A binder for this site on an EF hand family protein from Histomonas meleagridis faced a mixed chemical problem: nonpolar side chains, which favor burial, lay among acidic and basic ones, which need water or a polar partner. The binder was a nanobody, and each step compared a variant with the parent, the best design up to that point. All structures and changes in binding were computed, and none was checked by measurement.

Target sequence: MGNSESNSNSESVLDGNINPEYLKKLHEQGIKFTSQEIIHLVNKYRELAGTEDLGGDGRIDEEEFITKMKIPNEKIGKIMYKMLDSDGNGTLDFNEFITGLNNFLPEAPIEEKAHLCFRAYDSDGSGTISKEEIRSMVEISLENNQLMSMDDEHLDKLIADVFEEYDKDGTGELTEDEFLELMKKAPNVLDIFEIDVAALISES

Starting nanobody: EVQLVESGGGVVQPGGSLRLSCVASRINFVLFDMAWYRQTPGNQRDWLATISLVGRTKYADSVKGRFTVSRDNAKNTVYLQMNSLRPEDTALYYCRDDVYGYWGQGTLVTVSS

This is the structural model for those sequences.
């Protein structure tokens, strides 16, 4: 599927009207946004990337992303930015942008969320996530999703139990497959990586 | 706040079986350690079993081999399978969140001949 072609993206959106063929391509790729949502996201991309050119790679600044996407927790926003910016160079065309945002919808499959989250945390390409990184992820999820925080003693016990179960060779790190298995057992941990599409669209 | 609701209690003959359920709601849920307790009139609640988020279990000696705790995290539900029930198992059964200390309202199990 050659959906990364810059020329298609440039020709597909004109003054708030979307080329029907481009919409069809996006929906065939599994994009869940409606046509009206896509139009508003075009405007958001132009704002973030500082360009009218949808087919060229725009540089999206991490702090601008967090602010303009209305992500209230900066730590969460930094991880979402890494999940979005798959090649790590801070540049995205619109197709990459909307494809990445699709994974922050509530209906996104847990396998895809876990994969992107794993890659965002495995920044050095080691193929593993450390105990400290898992602990941080769980801690942030608890802070965001509950009325009260878990104290360090309970969190340490939880992390110890997780690693005793999933870290087969005792290295203190999980492989991507082990991480996915854990996320399937604790599916709400990844809910922190969601956007409020209605809020984004109402502001633009 | 967590809200826990037990169900599945009832009347059963000695040697019979029951399966209790505990559904957690009103949480952005990561239920960590969940536990089952029981209480007879005039007594303290007795711990029976604990299950961690990852499914690791512990049991009180009085129920080991007869009771099995399990969980379905996608449904926010913890189960207690009770086999080989005895008259002394008659009690009000509670689930509890061992991290935050929330209790359910309980479900009554009566074992009578």

Numbering runs sequentially along each chain, not by an antibody scheme. Residues named here with numbers up to 113 belong to the binder, and higher ones to the target.

At the start, F32 in CDR1 rested against L142 and M150, L53 in CDR2 against L158 and A186, and Y100 in CDR3 against M148. D33 formed a salt bridge with K157, and R56 with D161, E164 and E165.

The first step was N28->D + F32->E in CDR1 with Y102->F in CDR3. According to the structural model, it decreased binding. N28 and Y102 had only grazed the target, whereas F32 had covered nonpolar surface that a carboxylate may have suited poorly. The variant could not be placed reliably, so its own contacts were unknown.

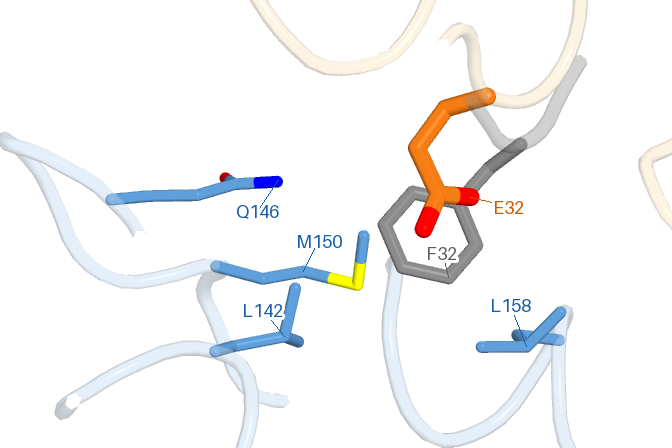
F32->E is overlaid on the parent's pose near L142, Q146, M150 and L158, with the old side chain gray, the new one orange and target residues blue. The close-ups each come from a single predicted structure, whose polar contacts are dashed; the discussion ignores those that don't recur across predictions.

For F32->R + L53->F, the predicted effect on affinity was detrimental. A charge again replaced the ring beside L142 and M150, while a larger side chain was introduced near L158 and A186. With no dependable pose, the two effects could not be separated.

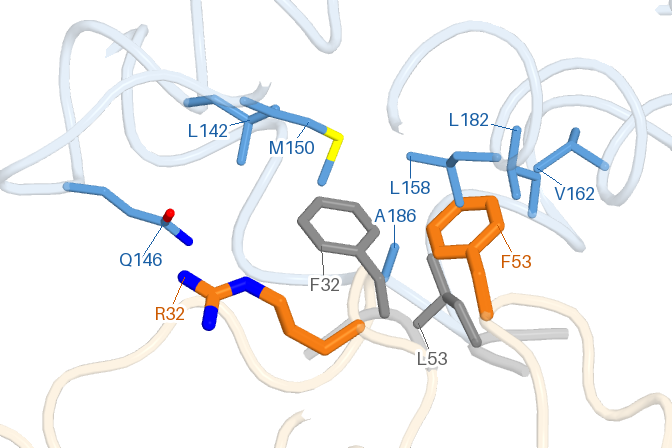
L53->F and F32->R are overlaid on the parent's pose near L142, M150, L158 and A186.

The F29->G + F32->N variant also performed worse than the parent in the prediction, and its placement was uncertain. F29 had hydrogen-bonded to N188 through its backbone, which glycine retains, but added loop flexibility or the loss of nonpolar contact at 32 could have been costly.

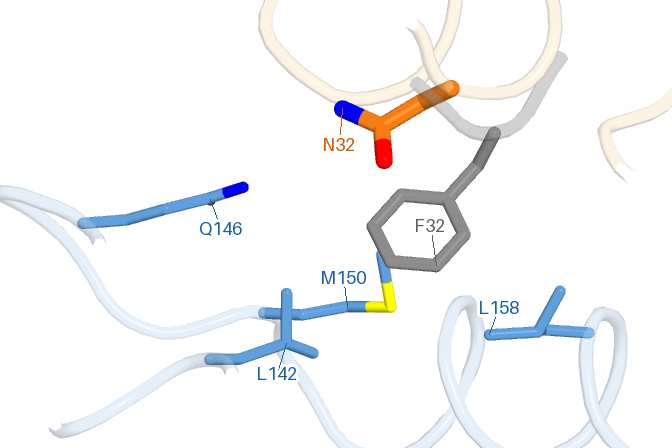
F32->N is overlaid on the parent's pose near L142, Q146, M150 and L158.

According to the model, F29->Y + F32->R + L53->F left binding about unchanged. Y29 made no lasting contact and R32 only brushed M148, but F53 added V162 and L182 to the leucine's partners, and N28 gained a hydrogen bond to N188. Gains and losses perhaps cancelled, and the starting design remained the parent.

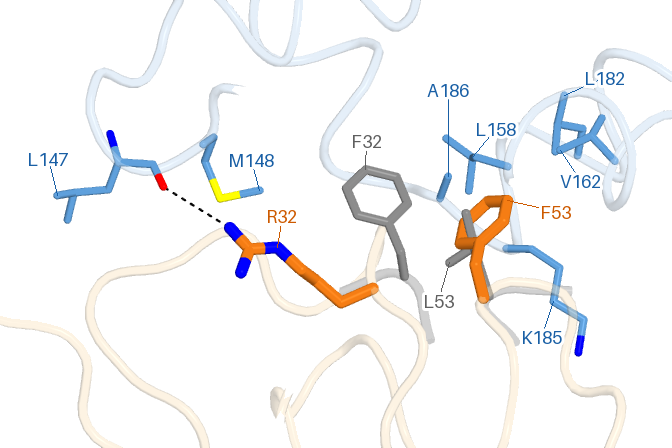
L53->F and F32->R are shown with M148, L158, V162, L182 and A186.

For N28->T + L31->F + L53->F, the computed effect on affinity was beneficial. In CDR1, L31 had made no consistent contact, whereas F31 lay against V138, S141, L142, L158 and V189. F53 again reached V162 and L182, T28 skimmed N188, and V54 lost Y166. Burying two rings against largely nonpolar helical surface was the likely gain, though no edit was tested alone. This variant became the parent.

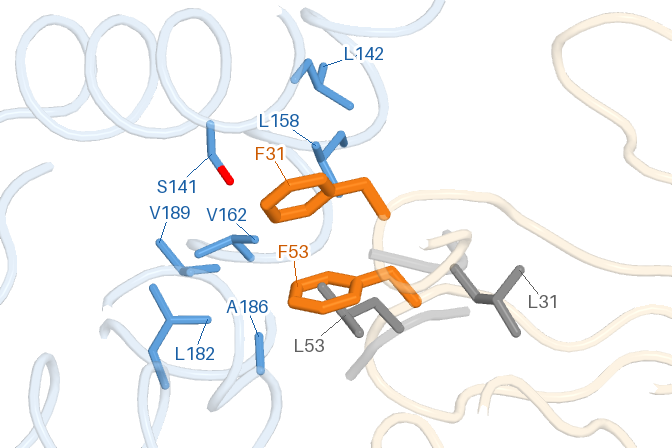
L53->F and L31->F are shown with S141, L142, L158, V162, L182, A186 and V189.

The F29->L + F53->M variant was predicted to perform worse than this parent and had no trustworthy pose. F29 no longer held a regular contact, so suspicion fell on position 53, where flexible methionine may have filled the space less well than a rigid ring.

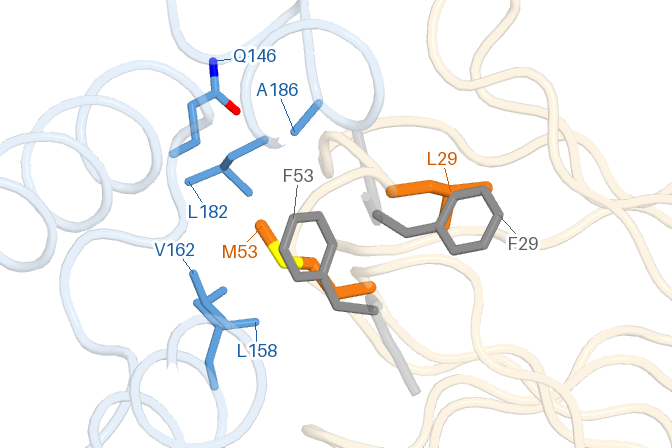
F53->M and F29->L are shown with Q146, L158, V162, L182 and A186.

In the model, F31->L + D98->N + V99->I decreased binding sharply, leaving the pose unresolved. Removing the broad contact of F31 was a plausible cause. However, the CDR3 edits also altered D98, at the edge of H154, and V99, which had rested on M150 and H154.

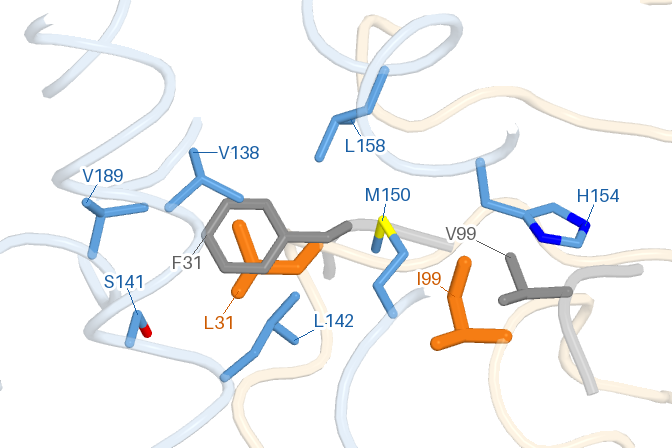
F31->L and V99->I are shown with V138, L142, M150, H154, L158 and V189.

The expected effect of R26->S + Y100->L on affinity was beneficial. Neither residue at 26, in CDR1, engaged the target steadily. L100 merely grazed S149, giving up the tyrosine's contact with M148 and its hydrogen bond to the S149 backbone. These local changes did not explain the gain, but elsewhere R56 paired with D161, and framework residue A74 met P187 and made a backbone hydrogen bond to N188. Both edits were carried forward.

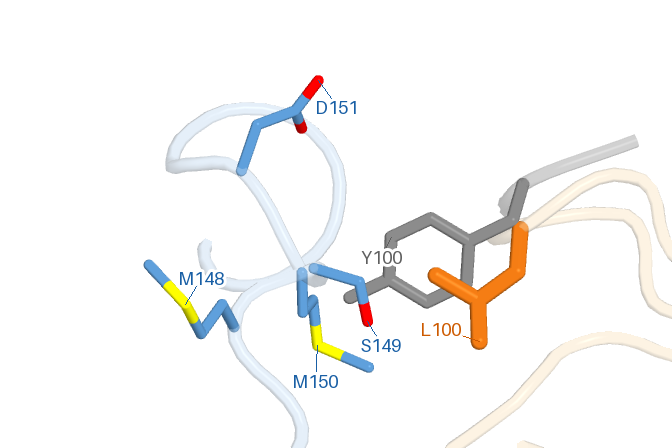
Y100->L is shown with M148, S149, M150 and D151.

The T28->N + G55->D variant fell below the parent in the prediction. In CDR2, D55 formed a salt bridge with K185 where glycine had offered no firm contact. But T28 had by now settled against L142 and N145, and N28 traded these for N188. The R56 bridge to D161 and the A74 hydrogen bond were also lost.

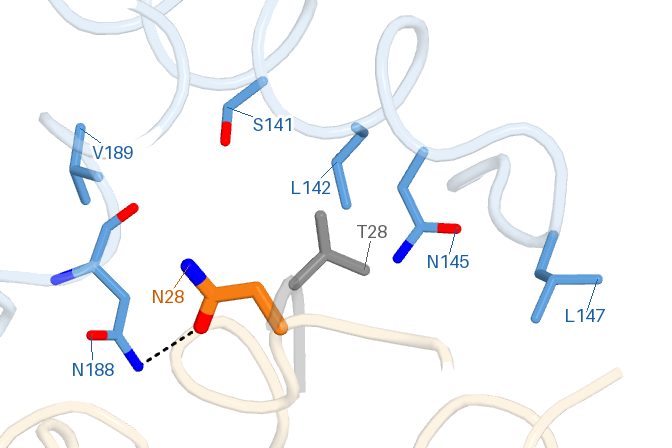
T28->N is shown with S141, L142, N145 and N188.

According to the model, S52->V + G55->D increased binding. V52, in CDR2, stayed at the fringe of K157 and D161, as serine had. D55 again paired with K185, F53 gained contact with that lysine, and D33 no longer crowded the like-charged D161, although V30 lost A186 and V54 lost V162. Better charge matching probably helped, which suggested that N28 had been the liability in the previous step. This variant became the parent.

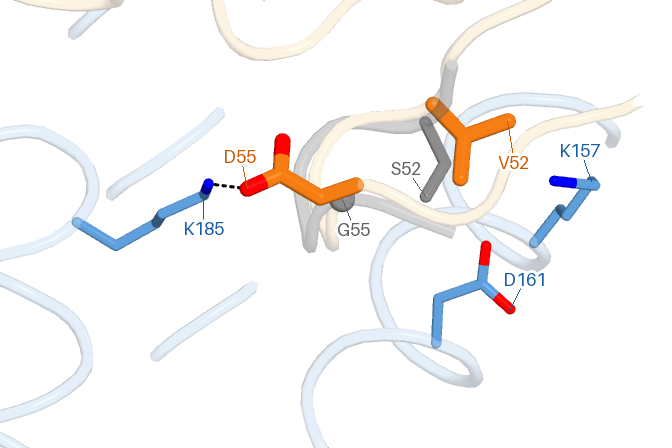
S52->V and G55->D are shown with K157, D161 and K185.

For S26->R + T28->N, the predicted effect was detrimental. R26 lost the serine's light touch on N145. N28 met N188 and made a backbone hydrogen bond with Q146, but abandoned the threonine's seat against S141, L142 and N145. New contacts by I27, V30 and F31 evidently did not compensate.

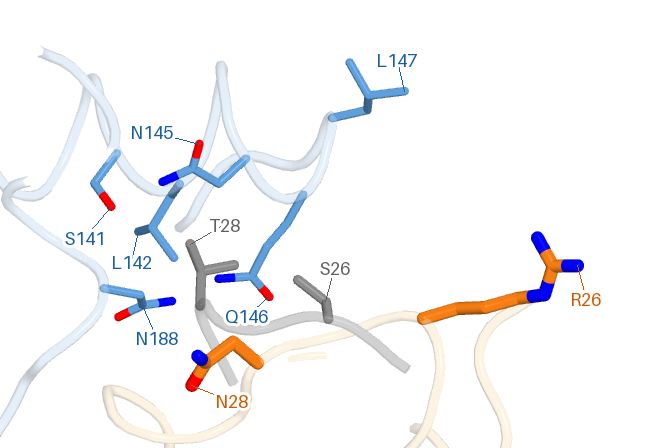
T28->N and S26->R are shown with S141, L142, N145, Q146 and N188.

The T28->N + L100->W variant likewise performed worse than the parent in the model. W100 lay against M148, which leucine had only skimmed, but N28 held no stable contact and F32 lost L142. Threonine's methyl-bearing branch apparently suited the surface around L142 better than an amide did.

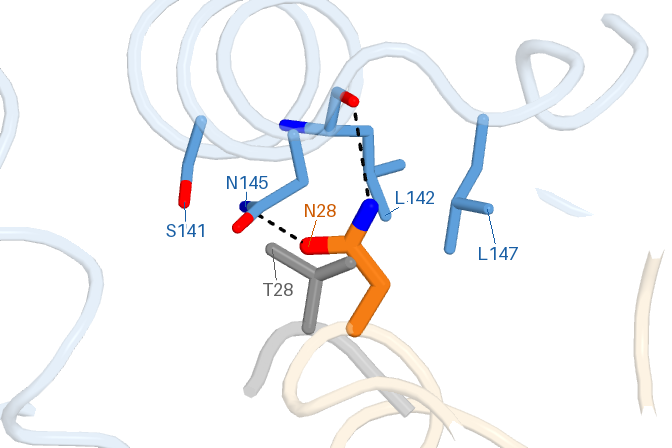
T28->N is shown with S141, L142, N145 and L147.

F32->P + L100->W increased binding, according to the model. P32 gave up L142 and kept only a slight touch on M150, while W100 covered L142 and M148 and hydrogen-bonded to the S149 backbone. T28 exchanged S141 for M148, V99 gained M150, and D98 made a backbone hydrogen bond with H154. The smaller residue at 32 may have made room for the indole, so that CDR3 took over surface from CDR1. Both edits were kept.

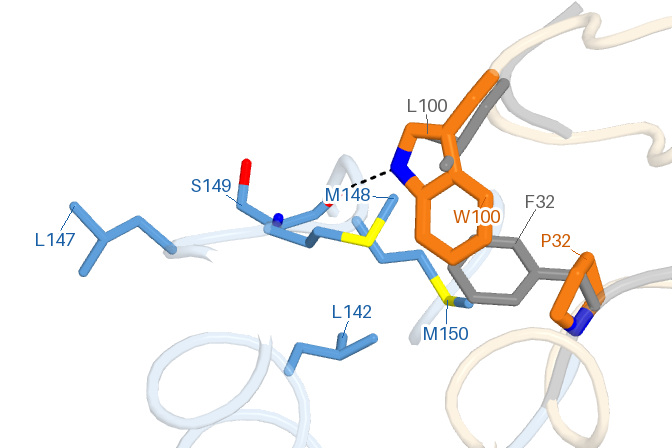
L100->W and F32->P are shown with L142, M148, S149 and M150.

For F53->H + W100->Y, the computed effect on affinity was strongly detrimental, and no credible pose emerged. Histidine brought polar nitrogens to a site lined by L158, V162 and L182, and tyrosine offered less area to span L142 and M148. Either could have contributed.

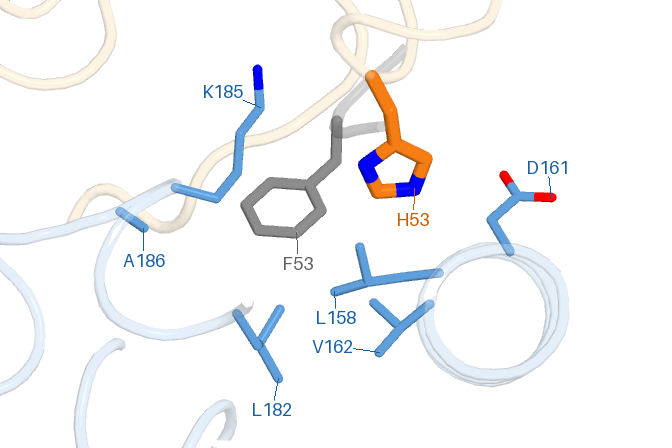
F53->H is overlaid on the parent's pose near L158, V162, L182, K185 and A186.

The S26->R + T28->N + D98->L variant was predicted to perform worse than the parent. R26 forfeited the hydrogen bond that S26 now made to N145, N28 kept N145 but lost L142 and M148, and L98 lost the backbone hydrogen bond with H154. W100 gained M150, apparently too little to offset these losses.

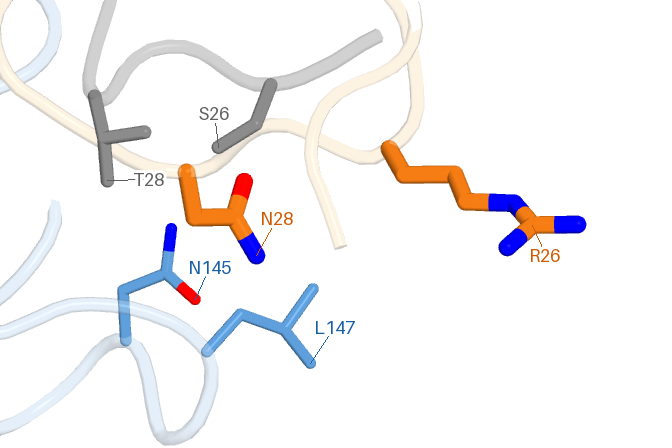
T28->N and S26->R are shown with N145 and L147, with the parent overlaid on the variant's pose.

The best design was therefore the one produced by F32->P + L100->W. It had a confidently modelled interface and was predicted to bind far better than the start, carrying R26->S + N28->T + L31->F + F32->P + S52->V + L53->F + G55->D + Y100->W.

Final nanobody: EVQLVESGGGVVQPGGSLRLSCVASSITFVFPDMAWYRQTPGNQRDWLATIVFVDRTKYADSVKGRFTVSRDNAKNTVYLQMNSLRPEDTALYYCRDDVWGYWGQGTLVTVSS

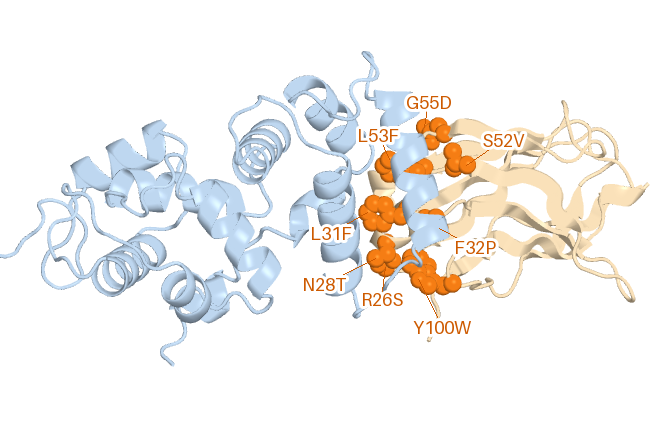
The final complex is shown with the target pale blue, the binder pale orange and side chains that differ from the start as orange spheres.

For this target, the predictions favored large aromatic side chains at three binder positions: F31 against V138, L142, L158 and V189; F53 against L158, V162, L182 and A186; and W100, accompanied by a compact P32, across L142 and M148. They favored small hydroxyl-bearing residues near N145, namely S26 and T28, and retained V99 against M150 and H154. Around this core they favored complementary charges, with D33 facing K157, D55 facing K185, and R56 facing D161 and E164. They argued against replacing T28 with asparagine, shrinking the rings or making them more polar, and placing charged or amide side chains at 32, which never accompanied a gain. Because every step combined edits, these preferences remained inferences about individual positions.